The starting design is a 93-residue helical minibinder that lays its second and third helices across the strands and loops of its target, a cupin from Campylobacterota. All structures and binding effects here are computed predictions, not experimental findings.

Target sequence: MSKSNLFDYTIPETDETFDTLLSHKNIKIVRIISSGDIDDKIYCQEEDEWVVILEGEAILFLNGEKRSLKKGDSCFIPAQTHHNILATKSGTMWLAVHIN

Starting binder: NEELRRLLKETQRLYAEASAELERAKGEGAERALIEEMEQTVELNVIQIIATEETIQENEEAGHPNEEITEAIAKKARRVIRRTRRTIRIARQ

Folding the sequences together gives this model.
Amino acid sequence: MSKSNLFDYTIPETDETFDTLLSHKNIKIVRIISSGDIDDKIYCQEEDEWVVILEGEAILFLNGEKRSLKKGDSCFIPAQTHHNILATKSGTMWLAVHIN
Amino acid sequence: NEELRRLLKETQRLYAEASAELERAKGEGAERALIEEMEQTVELNVIQIIATEETIQENEEAGHPNEEITEAIAKKARRVIRRTRRTIRIARQ
């Protein structure tokens, strides 16, 4: 078994890799690794989500506007809120906390 | 901004066409999967129109383009245009 380390990952050639790090009660923590070539998907989840970029950068469309996020920037996305990723730098890592 | 304005014009045209096709498909009782795909495509066009307009406005206010952001928005716009054309083609079959 590999050691648990957030920075021990591979970059997918397309889209994103989702790895659930913890699922406990109403909390789910996910590591997301983005390629630079992401499919056009509009996300809308029933959970609240707090997400932070730990590597790389991205442009997110949320609440009618685009937002540029760099390493260390975080964003809270309330439940049932449509959002779309406009751009990511290859190798961008997000840490997402889903709260149900 | 010339490329962004070109892409914006095409995205606006496709938004109108896709919206009309969506309304026709709903009226004809098309398959739910097709309706859902068309609804996503229409929403993607709205998102792209807003993002492209904001980027053009930001570049004009700064007096110069932000090259990285401009290129990222243009790349996304081209992808949405391709998807929208494909979706309209399928809807008309």

On helix 2, binder Glu43, Leu44 and Ile47 gather around target Ile42, while binder Ile47 and Ile50 cover target Phe61. On helix 3, binder Ile69 and Ile73 rest on target Ile59 and Leu86, and binder Lys76, Arg79 and Arg83 face the acidic loop around target Asp40. Each variant is made from the best design so far, the incumbent, and edits always name binder positions.

The first variant carries E54Q on helix 2, where the glutamate lies against target Glu65 and hydrogen-bonds to the backbone of target Lys66. Relative to the starting design, it is predicted to bind better, and it becomes the incumbent. Glutamine keeps the backbone bond and settles against target Lys66. Removing a negative charge beside a target glutamate is the likely benefit.

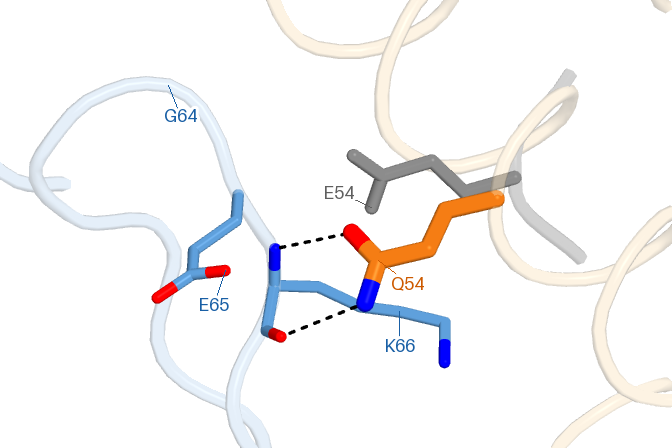
E54Q beside target Gly64, Glu65 and Lys66, with the old side chain gray, the new one orange and target residues blue. Here and below, any dashes link polar atoms that lie close in one sampled model; the text follows the consensus of the predictions, so the two can differ.

Next come Q40N and I50Y, replacing a glutamine that grazes target Ile42 and an isoleucine on target Phe61. The predicted hold is far looser. The asparagine remains peripheral, while the tyrosine spreads across target Phe61, Glu65 and Lys66. Its ring may be too bulky here, though either edit could be responsible.

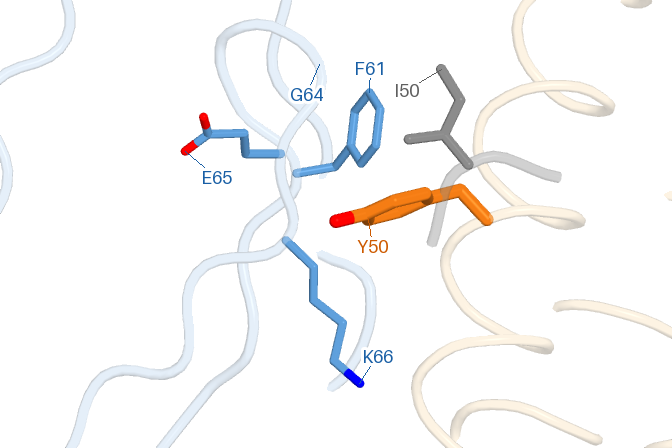
I50Y with target Phe61, Gly64, Glu65 and Lys66.

T55N and E58Y alter two helix 2 neighbours of target Lys66: a threonine touching it and a glutamate salt-bridged to it. This variant is expected to bind much less avidly than the incumbent. Asparagine still touches the lysine, but tyrosine finds no lasting partner, so the lost charge pair is a plausible cause.

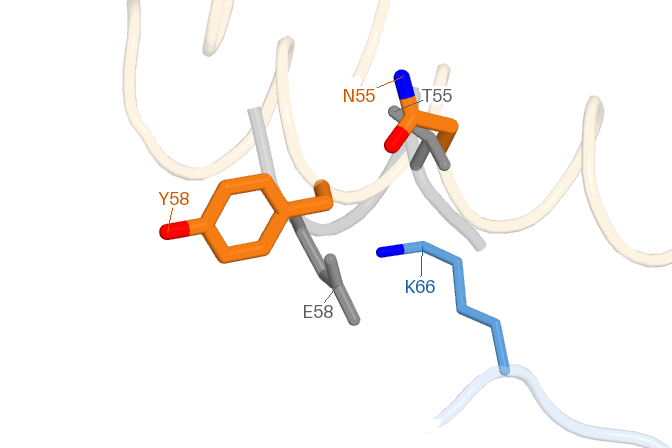
T55N and E58Y around target Lys66.

E58K reverses that same glutamate's charge, while K76R replaces a lysine that pairs with target Asp40 and hydrogen-bonds to target Asn84 and the Ile85 backbone. Relative to the incumbent, the variant is predicted to bind far worse. Binder Lys58 now sits near target Lys66, suggesting that attraction has become repulsion. The arginine trades the salt bridge for a bond to the target's Leu86 backbone, with an effect that cannot be separated here.

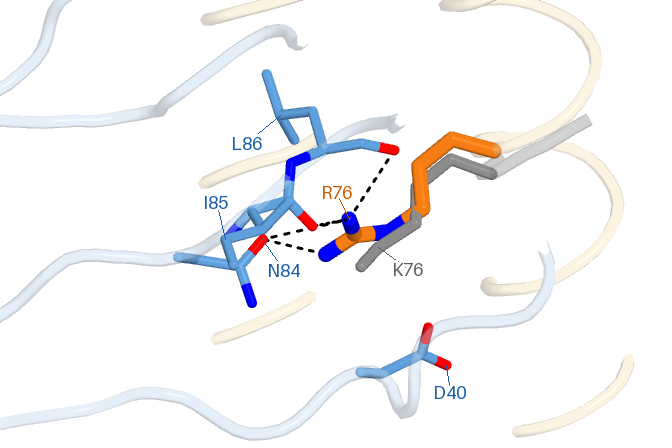
K76R with target Asp40, Asn84, Ile85 and Leu86.

T55E and I69D put acids in place of the threonine on target Lys66 and the isoleucine on target Ile59. The modelled hold is neither appreciably tighter nor looser, and the incumbent stays. The glutamate forms a salt bridge with target Lys66, and the aspartate hydrogen-bonds to target Ser68. These bonds may only repay the cost of stripping water from the new charges.

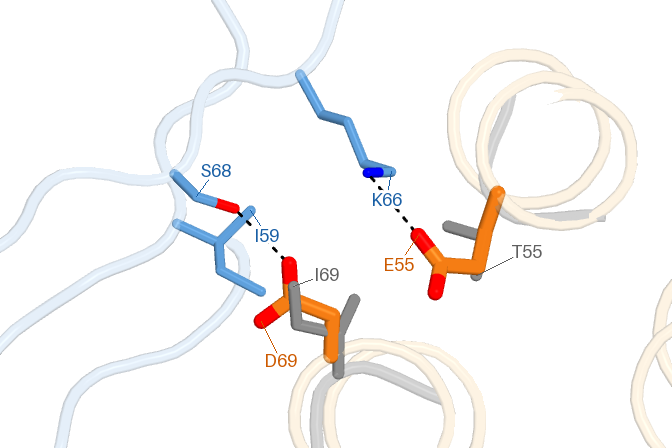
T55E and I69D with target Ile59, Lys66 and Ser68.

L44Y and I73W enlarge a leucine lying on target Asp40 and Ile42 and an isoleucine lying on target Lys66 and Leu86. The resulting binder is expected to bind far less avidly. Both rings keep those partners and add contacts, but binder Glu43 loses its hydrogen bond to target His82, and binder Arg79 its salt bridge to target Asp40. The extra bulk may shift how the helices sit.

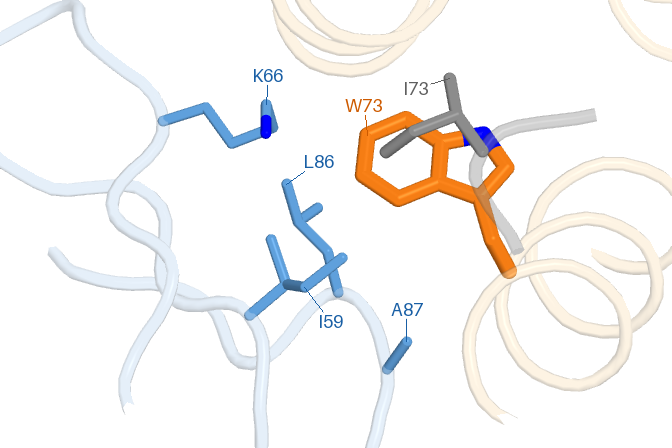
I73W with target Ile59, Lys66, Leu86 and Ala87.

Q40V and Q54Y replace two glutamines, one skimming target Ile42 and the other bonded to the backbone of target Lys66. Against the incumbent, this variant is predicted to bind far worse. It cannot be placed reliably on the target, so there are no contacts to explain the result.

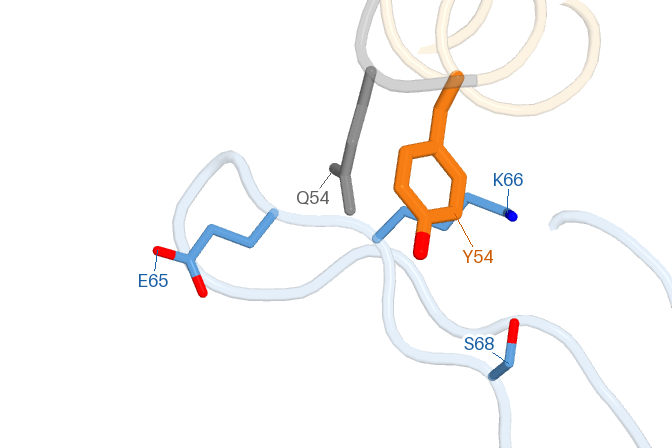
Q54Y with target Glu65, Lys66 and Ser68.

Q40H again changes the glutamine near target Ile42, and E68W replaces a helix 3 glutamate close to target Glu57. The predicted grip is tighter, and both edits are carried forward. Histidine rests on target Ile42 and hydrogen-bonds to the target's Asp40 backbone, while tryptophan lies across target Glu57, Thr88 and Lys89. Relief of charge repulsion and fuller packing could both help, but neither edit is tested alone.

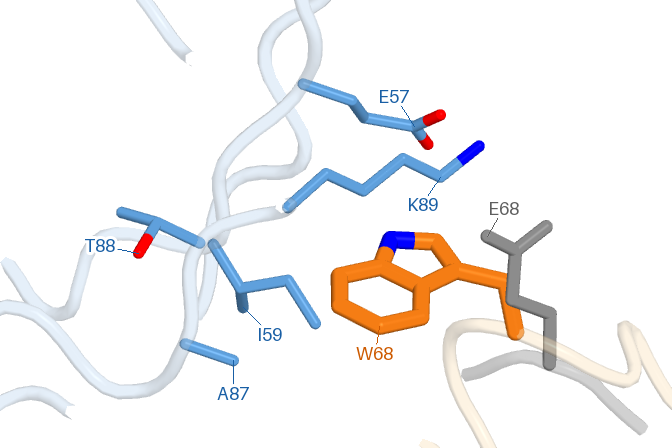
E68W with target Glu57, Ile59, Ala87, Thr88 and Lys89.

L44S and I73V shrink the leucine on target Asp40 and Ile42 and the isoleucine now on target Ile59 and Lys66. As modelled, this variant should bind much less avidly than the incumbent. Serine hydrogen-bonds to target Asp40 but gives up Ile42, and valine scarcely reaches target Lys66. A small polar contact seems poor compensation for the lost hydrophobic packing.

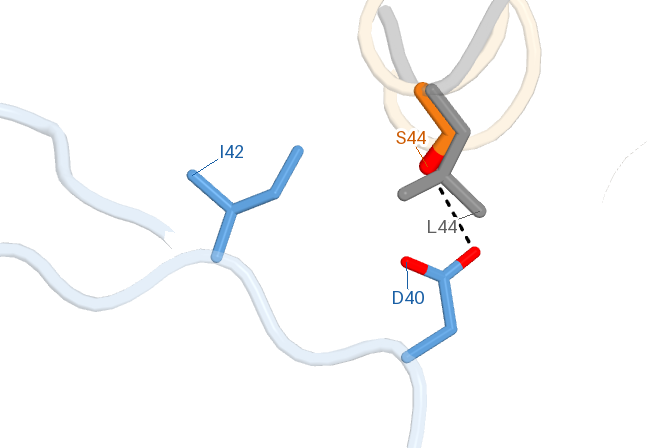
L44S beside target Asp40 and Ile42.

K76R and R79Q come together on helix 3. The lysine pairs with target Asp40 and touches Leu86, while the outgoing arginine forms salt bridges with target Asp37 and Asp40. Relative to the incumbent, the variant is predicted to bind better, and both edits are kept. Binder Gln79 makes no stable contact, but binder Arg76 hydrogen-bonds to target Asn84 and to the backbones of target Ile38, Asp39, Ile85 and Leu86. Its broad guanidinium group appears to tie loop to strand, perhaps helped by the departure of the neighbouring arginine. The earlier loss with K76R may therefore reflect E58K or the presence of binder Arg79.

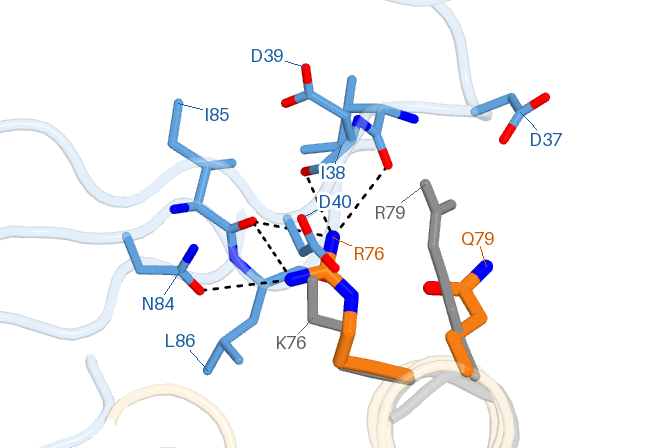
K76R and R79Q with the target's Asp37 to Asp40 loop and Asn84 to Leu86 strand.

I69D returns alone, replacing the isoleucine on target Ile59. The computed hold is about the same, and the incumbent stands. Aspartate leaves that contact to pair with target Lys66 and hydrogen-bond to target Ser68, apparently an even exchange of hydrophobic packing for polar bonds.

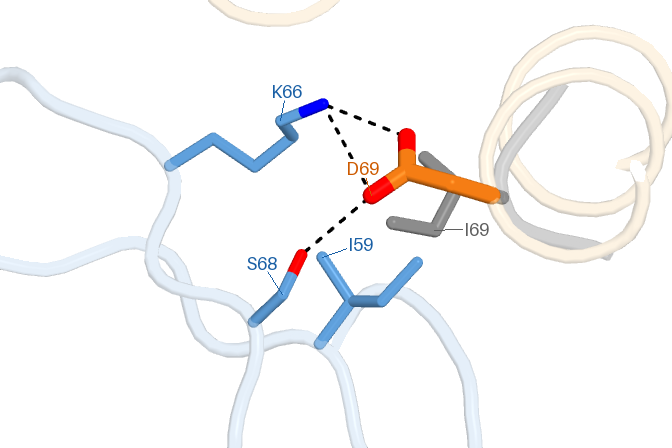
I69D with target Ile59, Lys66 and Ser68.

R83F replaces a helix 3 arginine that now forms a salt bridge with target Asp40. The binder with this edit is expected to bind less avidly. Phenylalanine makes no lasting contact, and since the edit stands alone, the loss points to the value of a positive charge beside the acidic loop.

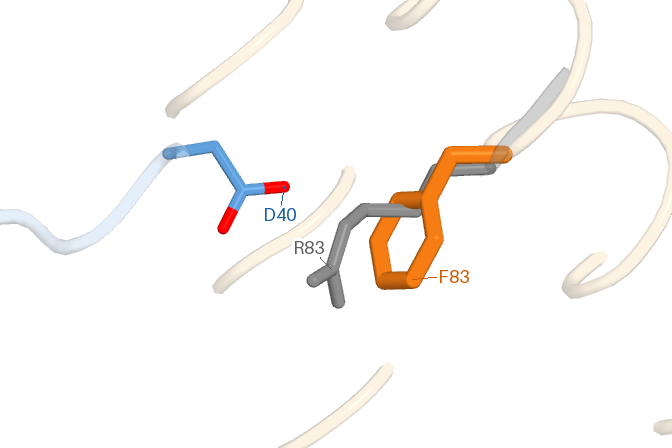
R83F near target Asp40.

I50V trims one carbon from the isoleucine on target Phe61. The variant is predicted to bind about as well as the incumbent and is not adopted. Valine still reaches the ring, which suggests that a compact aliphatic side chain is enough here.

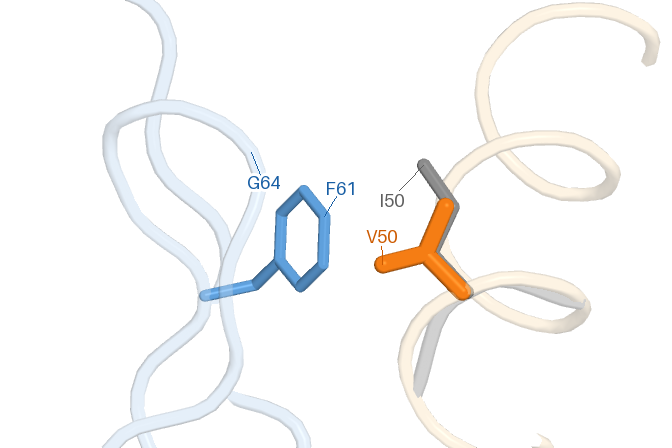
I50V beside target Phe61 and Gly64.

L44F and I47L change the leucine on target Asp40 and Ile42 and the isoleucine spanning target Ile42 and Phe61. The expected hold is far looser. Phenylalanine adds a contact with target Lys41, the new leucine leaves target Ile42 for Asn84 and Leu86, and binder His40 loses its contacts with target Asp40 and Ile42. Both replacements are hydrophobic, so shape is the likelier problem.

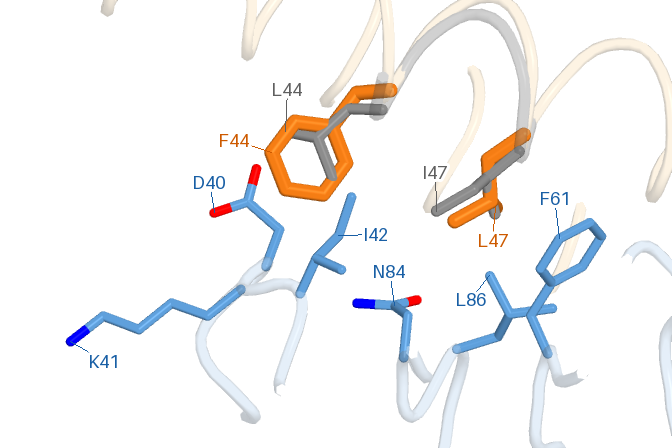
L44F and I47L with target Asp40, Lys41, Ile42, Phe61, Asn84 and Leu86.

A62T on helix 2 and I81M on helix 3 replace residues with no persistent target contact. This variant is expected to bind about as avidly as the incumbent, which is retained. Neither new side chain engages the target. Binder Arg76 loses its bond to target Asn84, seemingly at little cost.

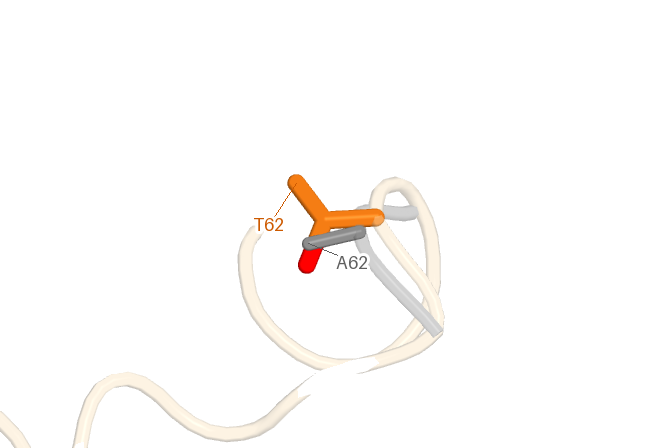
A62T, with no target residue close enough to be drawn.

T55Y and R76F replace a threonine now hydrogen-bonded to target Lys66 and the arginine linking the target's loop and strand. Relative to the incumbent, the predicted binding is far worse. Tyrosine merely leans on target Lys66, and phenylalanine keeps only target Leu86. A phenyl ring cannot donate the arginine's hydrogen bonds, which plausibly explains much of the loss, although T55Y may contribute.

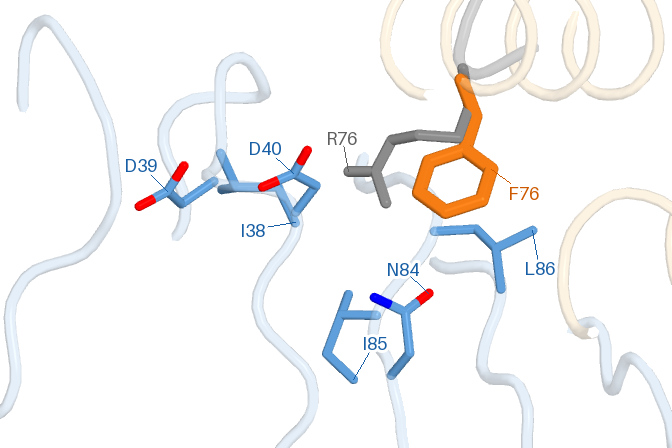
R76F with target Ile38 to Asp40 and Asn84 to Leu86.

H40F replaces the histidine that now hydrogen-bonds to target Asp40 and rests on Ile42, while T84A changes a helix 3 threonine with no regular target partner. The predicted grip is much looser. Phenylalanine touches both target residues without the hydrogen bond, and alanine stays out of contact. Binder Glu43, Thr55 and Arg76 each lose a hydrogen bond too. Histidine's polar ring may help seat the binder, though an indirect effect of T84A cannot be excluded.

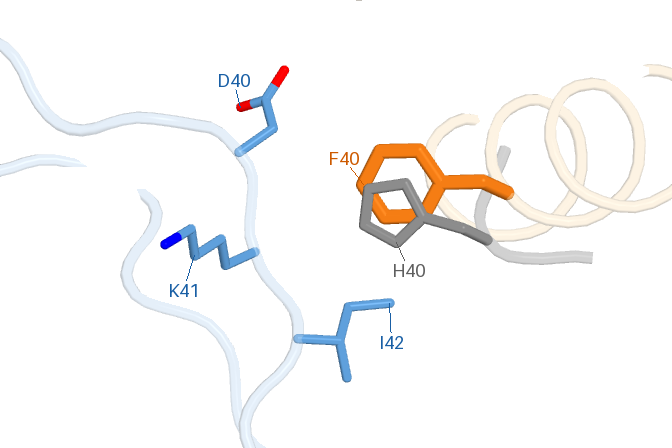
H40F with target Asp40, Lys41 and Ile42.

The best design overall carries Q40H, E54Q, E68W, K76R and R79Q. It is predicted to bind far better than the starting design, with a confidently modelled interface.

Final binder: NEELRRLLKETQRLYAEASAELERAKGEGAERALIEEMEHTVELNVIQIIATEQTIQENEEAGHPNEWITEAIAKRARQVIRRTRRTIRIARQ

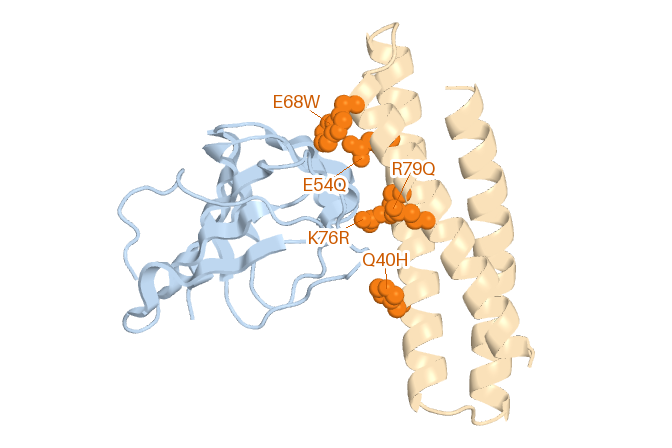
The final complex, with the target pale blue, the binder pale orange and side chains that differ from the start as orange spheres.

The predictions favor a binder with a closely fitted aliphatic centre. Binder Leu44, Ile47 and Ile50 cover target Ile42 and Phe61, and binder Ile73 meets target Ile59 and Lys66. Valine is tolerated at binder position 50, as is aspartate at nearby position 69. Around target Lys66, the preferred binder residues are a neutral Gln54 for the backbone and an acidic Glu58 for the charge. The target's Asp40 loop calls for hydrogen-bond donors and positive charge, supplied by binder His40, Arg83 and Arg76, the last in company with Gln79. Beside target Glu57, the favored design has a broad, uncharged Trp68, which arrives together with binder His40.

The predictions discourage aromatic rings in the aliphatic centre, shrinking binder positions 44 and 73 together, removing or reversing the charge at 58, and replacing the loop's polar partners with phenylalanine. Most of these cautions come from paired edits, so they apply more firmly to the combinations than to any single residue.